The starting design is a 118-residue nanobody directed at an XdhC Rossmann domain-containing protein from a Gemmatimonadota bacterium. All structures and outcomes here are computed, so better and worse refer to predictions, never to measured affinity.

Target sequence: MRTATAWDAGPLKTFEPLRADRPPGAAATLTRDGRFMEERLTLAPRVLVFGAGHVGAAIARAAAAAGFRVVVVDDRADYADASRFPDGIAVLAAEVEAALTRYPLTSTDAVVIATRGHRNDALILERVAPSAAGYVGLLGSRRKKIVVTKGLTTAGVPAKSLRRVRVPVGLAIGAVTPEEIAVSVVAELIAWRRRAS

Starting nanobody: QVQLVETGGGLVQPGGSLKLSCAASGSPLTMYSTGWYRQAPGKQRELVATMFLSGYTKSEDSVKGRFTISRDNAKNTVYLQMNSLKPEDTAVYYCNAFDVLDISNNYWGQGTQVTVSS

Backbone model:
Amino acid sequence: MRTATAWDAGPLKTFEPLRADRPPGAAATLTRDGRFMEERLTLAPRVLVFGAGHVGAAIARAAAAAGFRVVVVDDRADYADASRFPDGIAVLAAEVEAALTRYPLTSTDAVVIATRGHRNDALILERVAPSAAGYVGLLGSRRKKIVVTKGLTTAGVPAKSLRRVRVPVGLAIGAVTPEEIAVSVVAELIAWRRRAS
Amino acid sequence: QVQLVETGGGLVQPGGSLKLSCAASGSPLTMYSTGWYRQAPGKQRELVATMFLSGYTKSEDSVKGRFTISRDNAKNTVYLQMNSLKPEDTAVYYCNAFDVLDISNNYWGQGTQVTVSS
């Protein structure tokens, strides 16, 4: 699983043996003086994009270009069509429960919700907000957040789970086009990914 | 607008089972978050089980493992299967449906009495 090599090109890194509780893909680099150092090589975080409309598709393409492992989910089969996406983006025609069965969420996963309407967004957020996902973003306005949060809290979704949801998703850069919105979302995903490492 | 009618309550011995039904008319239940509540004499109404908008279900800790909510979309009906009934489960059981996008659209049935006694 992991190889360890140590290199001295500046500050020293140390070699440590693999532990059972460590993520896969860790490696070490040999220093110039022959000592080992460990570089943690982890799998790129996975991003599930719910919604294969214009904005969701733009987000998926931009995230893949930035090195994320991307899955696009839409319950409409004609939108969840692999021919609409570059190779390397997984596409799933499914409703939220089936998608989460196929792709169980962990703390290294990000979810971006960019579906066709408020009810579909709420349906997905019900399941995703309390999940183990490390990042949850929702396309929409601050007013959409207020309306959906009030209804889901009333339905029994824990308020803490909803407070962590990022709405509007993406950095506040004045983005208006699907491509600009995608840049703002991927920038926020990168910030999240690098903070967690 | 949705109207909700509960049936299936009654008298049952401890350890017995009942299945409550909540038949809806006017709108499909799939448009709502639905749930079962109960109110024992002198107590506040409490949530028992939820059918979320997504179809995901949750039973509250007080009844976990004993009560199961389910839905039949073709009959526009939500159910509460109650097993291993205890005297503490004695209450009026109410069906609820509300619109997550507008919580003022909130509907209740008339309630059905469940009595668990030896």
């Amino acid at each position: 699983m992991r190889t360890a090599t140590a290199w001295d090109a500046g500050p020293l890194k140390t070699f440590e043996p693999l532990r059972a509780d460590r993520p896969p893909g860790a490696a070490a680099t040999l220093t110039r003086d022959g000592r080992f150092m460990e570089e943690r090589l982890t799998l790129a975080p996975r991003v599930l994009v719910f919604g294969a409309g214009h904005v969701g598709a733009a987000i998926a393409r931009a995230a893949a270009a930035a090195g994320f492992r991307v899955v696009v989910v839409d319950d409409r089969a004609d939108y969840a069509d692999a021919s609409r996406f570059p190779d390397g983006i997984a596409v799933l025609a499914a409703e939220v429960e089936a998608a989460l069965t196929r792709y169980p969420l962990t703390s290294t996963d990000a979810v971006v919700i960019a579906t066709r309407g408020h009810r579909n967004d709420a349906l997905i957020l019900e399941r995703v907000a309390p999940s183990a996902a490390g990042y949850v973003g929702l396309l929409g306005s601050r007013r959409k957040k207020i309306v959906v949060t009030k209804g889901l809290t009333t339905a029994g979704v824990p308020a803490k789970s909803l407070r962590r949801v990022r709405v509007p998703v993406g950095l506040a850069i004045g983005a208006v086009t699907p491509e600009e919105i995608a840049v703002s979302v991927v920038a926020e995903l990168i910030a999240w990914r690098r903070r967690a490492s | 607008q949705v109207q909700l009618v509960e049936t299936g309550g009654g008298l049952v011995q401890p350890g017995g089972s009942l299945k409550l039904s909540c038949a809806a008319s006017g709108s499909p239940l799939t448009m709502y978050s639905t749930g079962w509540y109960r109110q024992a004499p002198g107590k506040q109404r409490e949530l028992v089980a939820t059918m979320f908008l997504s179809g995901y279900t949750k039973s509250e800790d007080s009844v976990k493992g004993r009560f199961t909510i389910s839905r039949d979309n073709a009959k526009n009906t939500v159910y509460l299967q109650m097993n291993s009934l205890k005297p503490e489960d004695t209450a009026v059981y109410y069906c609820n449906a509300f619109d997550v996008l507008d919580i003022s659209n909130n509907y209740w049935g008339q309630g059905t009495q469940v009595t668990v006694s030896s």

Numbering runs sequentially along each chain, without an antibody scheme. The nanobody sits on two helical stretches of the target. Its CDR2 residues Phe52, Leu53, Ser54 and Tyr56 lie mainly along the helix carrying target Leu123, Glu126 and Arg127. In CDR3, Phe98, Val100 and Ile103 cover target Lys150 to Ala155, while Leu101 rests against target His118 and Arg119. That arginine also forms a salt bridge with binder Asp99 and a backbone hydrogen bond with Met31 of CDR1. This design is the first baseline, and each variant is built on and compared with the best design so far.

## Variant 1

What does Val100Ile + Ile103Glu do in CDR3?

Result: Predicted affinity falls sharply. Binder Val100 lies against target Gly151 and Leu152, and Ile103 against target Lys150, but the variant has no reliable placement. Crowding or lost nonpolar contact could be responsible, even though glutamate complements lysine in charge.

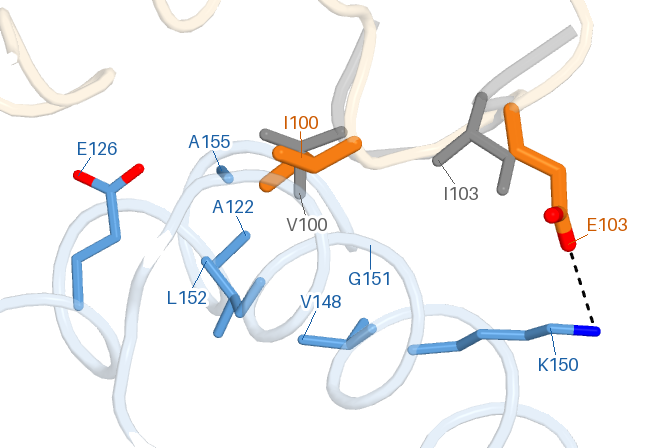
Val100Ile + Ile103Glu near target Lys150, Gly151 and Leu152, with old side chains gray, new ones orange and target residues blue. These views use one predicted model apiece and draw its polar contacts as dashes; the text goes by what most predictions agree on, which may be fewer bonds.

## Variant 2

How does Leu53Ser + Tyr56Phe fare in CDR2?

Result: The pair is expected to hurt. Binder Leu53 contacts target Arg119, Ala122 and Leu123 and makes a backbone hydrogen bond with Glu126; serine only grazes the last two. Phe56 still meets target Arg127. Binder Met31 loses its packing against target Arg119, while Thr50 and Lys58 gain hydrogen bonds to the target backbone. Lost coverage at 53 is a plausible cause, though not isolated.

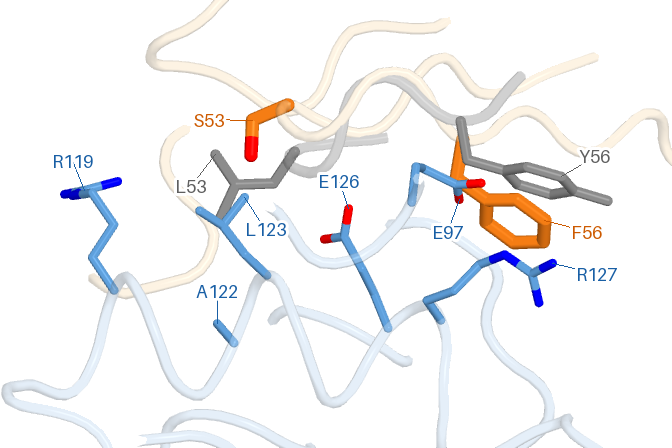
Leu53Ser + Tyr56Phe with target Arg119, Ala122, Leu123, Glu126 and Arg127.

## Variant 3

What follows from Phe52Leu alone?

Result: Predicted affinity is essentially unchanged. Leucine touches target Glu126 and Ala155 just as phenylalanine does, suggesting that this CDR2 position can manage without an aromatic ring. The baseline keeps Phe52.

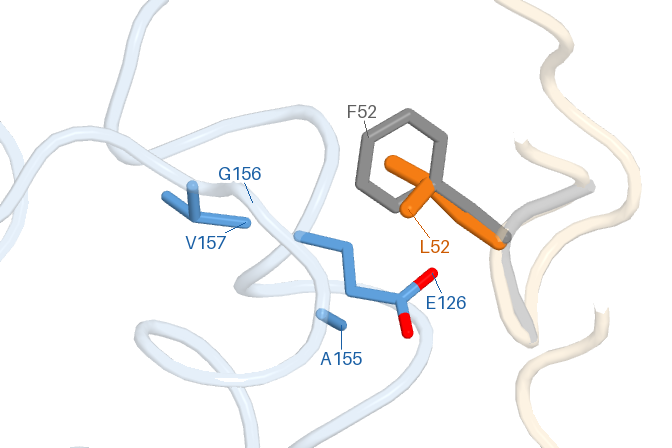
Phe52Leu beside target Glu126 and Ala155.

## Variant 4

What about Phe52Leu + Leu101Ala?

Result: Predicted affinity is much lower, and the complex cannot be modelled with confidence. Since Phe52Leu alone is neutral, suspicion falls on Leu101Ala. Alanine probably cannot cover the surface that leucine meets on target His118 and Arg119.

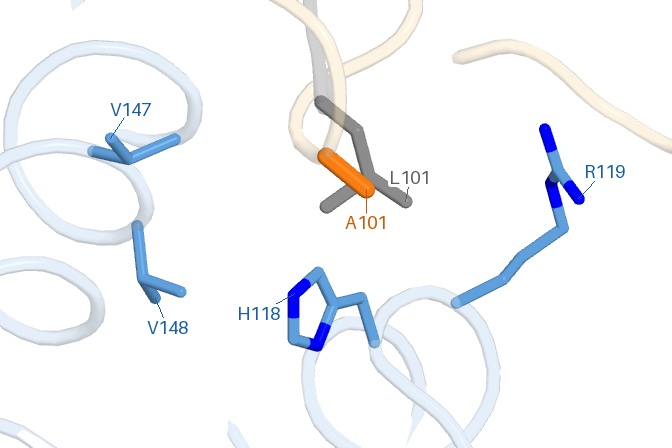
Leu101Ala near target His118, Arg119, Val147 and Val148.

## Variant 5

How does Met31Gln + Leu101Ser compare?

Result: These swaps are expected to hurt badly. Both original side chains lean on target Arg119, and no dependable pose emerges once they are polar. An arginine's long stem offers nonpolar surface, and losing cover there may matter, although neither swap is tested separately.

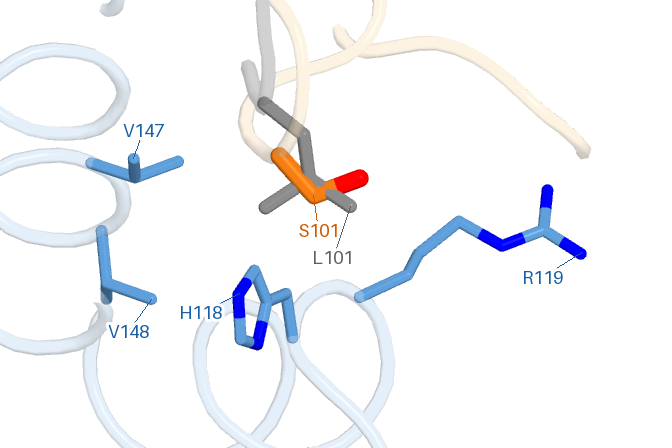
Leu101Ser near target His118 and Arg119.

## Variant 6

What happens with Leu53Met?

Result: Predicted affinity rises. Methionine retains target Ala122, Leu123 and the backbone hydrogen bond with Glu126, while trading contact with Arg119 for packing against Glu126. Its flexible, unbranched chain may fit this helix face better. Met53 enters the baseline.

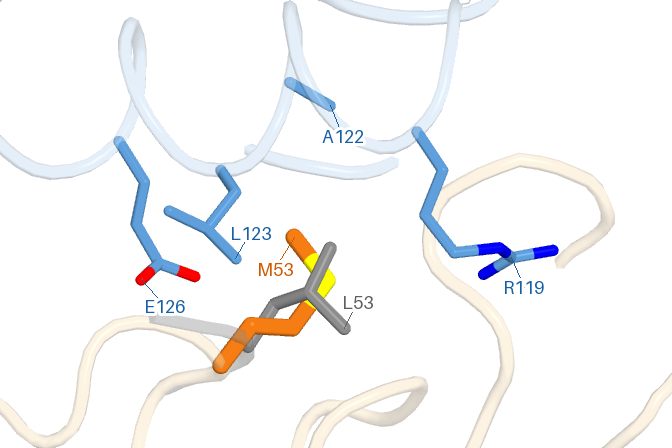
Leu53Met among target Arg119, Ala122, Leu123 and Glu126.

## Variant 7

What is the effect of Ser54Phe, next door in CDR2?

Result: Predicted affinity drops steeply. Phenylalanine touches target Leu123, Glu126 and Arg127 and keeps the backbone hydrogen bond, but loses serine's other hydrogen bond to Glu126. Binder Tyr56 also parts from target Arg127. A small hydroxyl side chain seems to suit this spot better than a large ring.

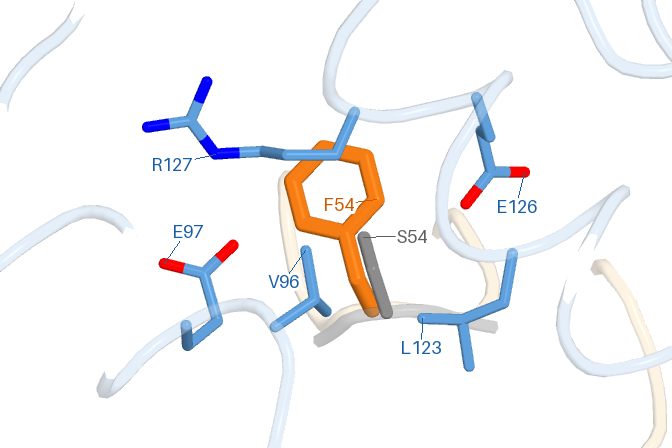
Ser54Phe with target Leu123, Glu126 and Arg127.

## Variant 8

How does CDR3 respond to Phe98Tyr + Ile103Val?

Result: Predicted affinity is far lower. In the baseline, binder Phe98 meets target Thr154 and Ala155, and Ile103 meets target Lys150 and Thr154. One swap adds a hydroxyl and the other removes a methyl group, but with the pose uncertain, neither can be singled out.

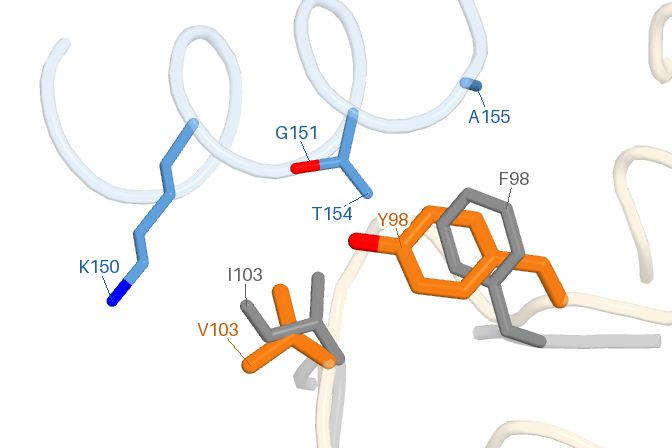
Phe98Tyr + Ile103Val near target Lys150, Thr154 and Ala155.

## Variant 9

What does Leu101Glu do on its own?

Result: It is expected to hurt severely, and no convincing complex forms in the model. Although glutamate could in principle pair with target Arg119, leucine's nonpolar fit against His118 and Arg119 appears to count for more.

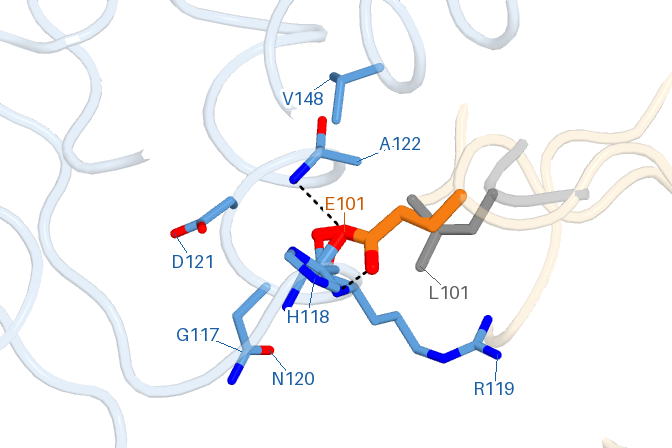
Leu101Glu beside target His118 and Arg119.

## Variant 10

Where does Phe52Tyr + Ser54Asn lead?

Result: Predicted affinity falls a long way, leaving the placement unresolved. Both original binder residues contact target Glu126, with Phe52 also reaching Ala155 and Gly156. An added hydroxyl or a bulkier amide might disturb that fit; their effects cannot be separated.

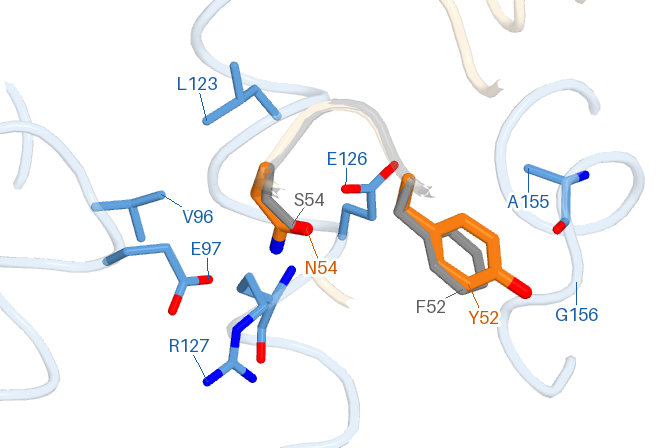
Phe52Tyr + Ser54Asn laid onto the earlier design's pose, near target Glu126, Arg127 and Ala155.

## Variant 11

How does Ser33Asp fare in CDR1?

Result: Predicted affinity is lower. Serine only brushes target Ala155, whereas aspartate puts a negative charge near target Glu126. Repulsion probably shifts CDR2: binder Met53 loses its hydrogen bond with Glu126, Phe52 leaves target Ala155 and Gly156, and Ser54 and Tyr56 pick up target Glu97.

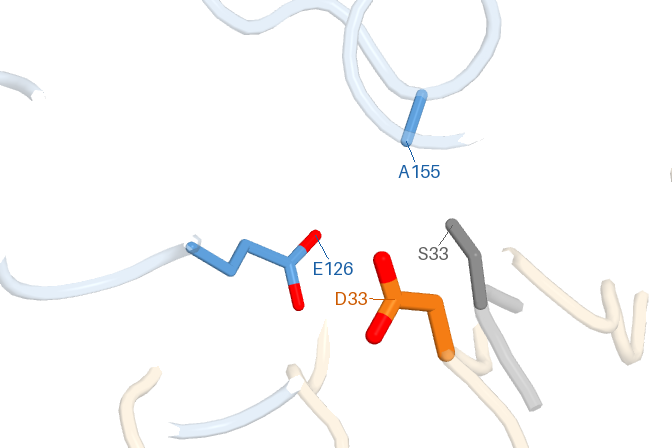
Ser33Asp near target Glu126 and Ala155.

## Variant 12

What comes of Met53Val + Ser54Glu?

Result: The combination is expected to hurt greatly, and its pose is unreliable. Valine has less reach toward target Ala122 and Leu123, while glutamate replaces a hydrogen-bond partner of target Glu126 with a like charge. Either could contribute.

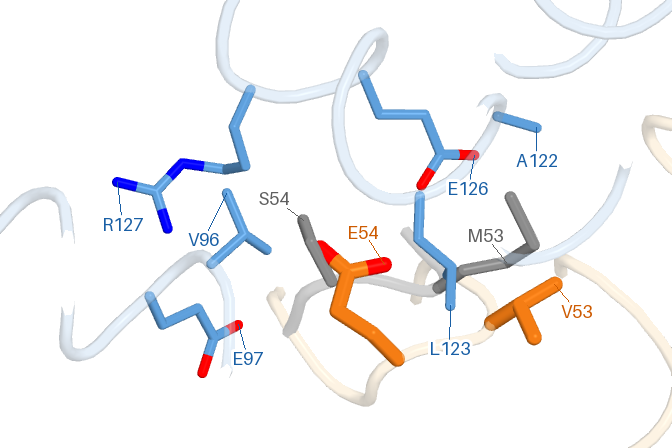
Met53Val + Ser54Glu with target Ala122, Leu123 and Glu126.

## Variant 13

What is the outcome of Met31His + Phe98Leu?

Result: The pair is expected to help. Binder His31 preserves the packing and backbone hydrogen bond with target Arg119, and Leu98 still meets target Thr154 and Ala155. These unchanged contacts do not explain the gain or show which swap supplies it. Both join Met53 in the baseline.

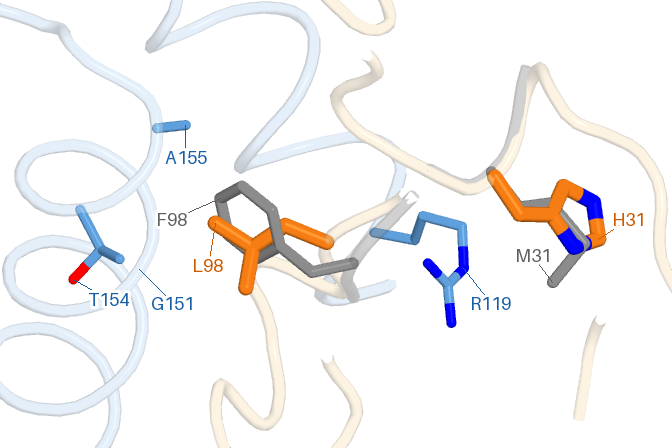
Met31His + Phe98Leu with target Arg119, Thr154 and Ala155.

## Variant 14

How does Val100Ile + Leu101Phe compare?

Result: Predicted affinity falls heavily. Both larger side chains keep their partners, and Phe101 adds target Ala122. However, binder Met53 loses Ala122, Asp99 loses its salt bridge with target Arg119, and Phe52 shifts from target Gly156 to Val157. The combined bulk may displace useful neighbours.

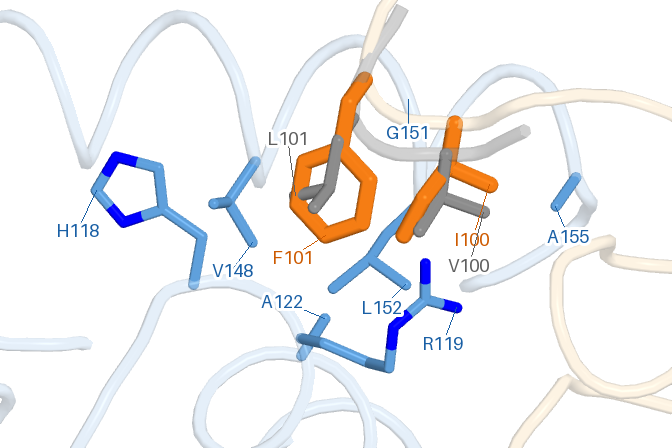
Val100Ile + Leu101Phe among target His118, Arg119, Ala122, Gly151 and Leu152.

## Variant 15

What does His31Met + Ile103Pro do?

Result: Predicted affinity is much lower. The restored methionine keeps the contacts with target Arg119. Proline retains target Lys150 but loses Thr154, and binder Phe52 leaves target Gly156. Proline may constrain CDR3 awkwardly, though the reversal at 31 could share the cost.

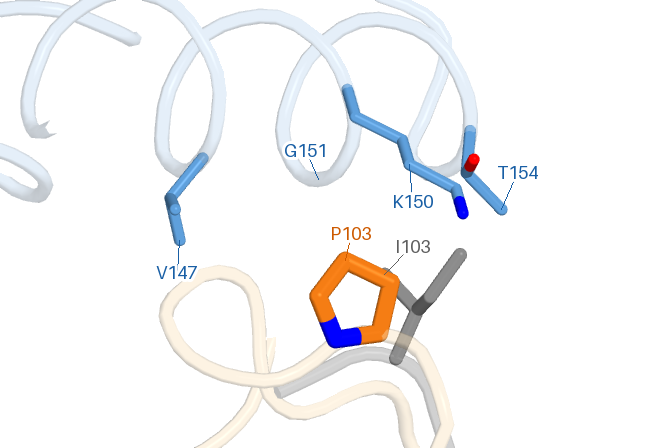
Ile103Pro near target Lys150 and Thr154.

## Variant 16

What follows from His31Glu + Met53Asn?

Result: Predicted affinity declines sharply. Binder Glu31 loses the hydrogen bond with target Arg119 and scarcely reaches it. Asn53 keeps its backbone bond with target Glu126 but rests only against Leu123. Elsewhere, binder Thr50 gains a hydrogen bond to target Ala155, Phe52 trades target Gly156 for Val157, and Ile103 loses target Thr154. Thinner coverage of the helix bearing Arg119 is a likely explanation.

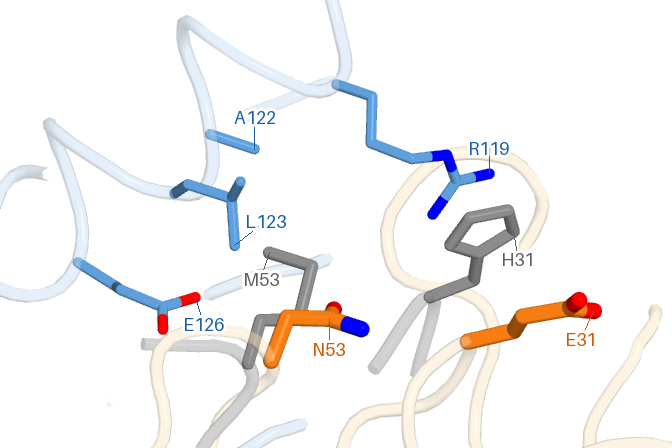
His31Glu + Met53Asn with target Arg119, Ala122, Leu123 and Glu126.

## Variant 17

How does Ser54Arg + Leu101Phe fare?

Result: It is expected to hurt considerably, with no trustworthy pose. Arginine could attract target Glu126, but is far larger than the serine bonded to it. Phenylalanine again adds bulk beside target His118 and Arg119. Crowding at either position is plausible.

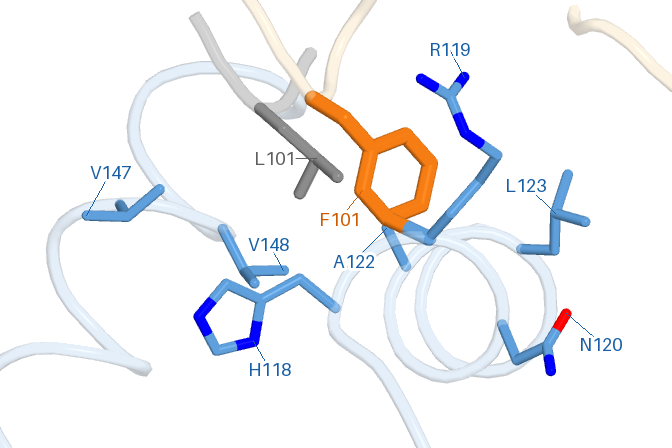
Leu101Phe near target His118, Arg119 and Ala122.

## Variant 18

What happens with Ser33Ala + Lys58Arg?

Result: Predicted affinity is higher. Binder Ala33, like serine, only skims target Ala155. Lys58 in CDR2 has no steady partner, whereas arginine hydrogen-bonds to the backbone of target Gly156 and lies against Pro158. Binder Thr50 gains packing and a hydrogen bond with target Ala155, and Phe52 moves from target Gly156 to Val157. Binder His31 and Ile103 lose packing against target Arg119 and Thr154, respectively. The added hold on the target loop may explain the gain, though neither swap is isolated. Both are kept.

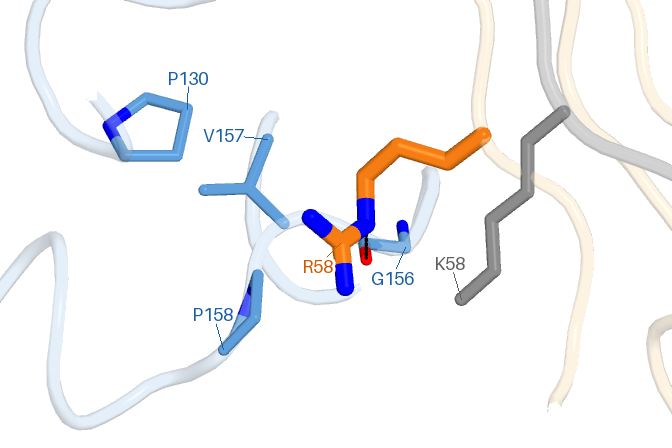
Lys58Arg beside target Gly156, Val157 and Pro158.

## What the predictions favor

The best design carries Met31His + Ser33Ala + Leu53Met + Lys58Arg + Phe98Leu. Its interface is modelled with confidence, and its predicted affinity is far higher than the starting design's.

Final nanobody: QVQLVETGGGLVQPGGSLKLSCAASGSPLTHYATGWYRQAPGKQRELVATMFMSGYTRSEDSVKGRFTISRDNAKNTVYLQMNSLKPEDTAVYYCNALDVLDISNNYWGQGTQVTVSS

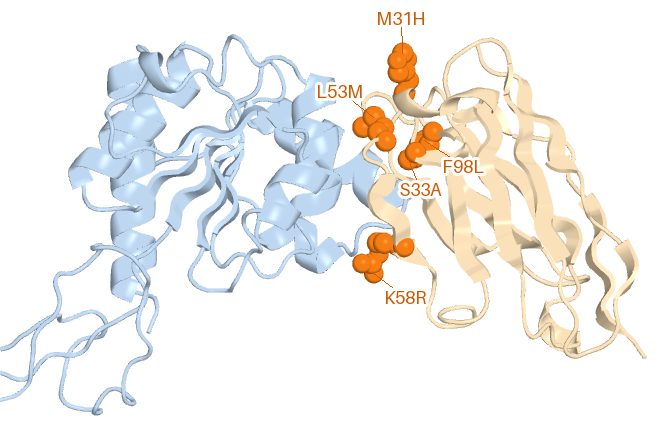
The final complex, with the target pale blue, the nanobody pale orange and side chains that differ from the start as orange spheres.

Around target His118 and Arg119, the predictions favor leucine at binder 101, alongside the salt bridge from Asp99 and the backbone hydrogen bond from His31. Along target Ala122 to Glu126, they favor a long, flexible nonpolar residue at binder 53, best met by methionine, and a small hydrogen-bonding serine at 54. Binder 52 accepts phenylalanine or leucine.

On the other helix, the favored design covers target Lys150 to Ala155 with aliphatic Leu98, Val100 and Ile103, and extends onto the adjoining backbone through Thr50 and Arg58, with a small, uncharged residue at 33. Support for the choices at 31, 58, 98, 100 and 103 comes only from paired swaps.

The predictions argue against negative charge near target Glu126, bulk at binder 54, short side chains at 53 and smaller, charged or aromatic replacements for Leu101. Above all, they discourage giving up a close nonpolar fit merely because an opposite charge lies nearby.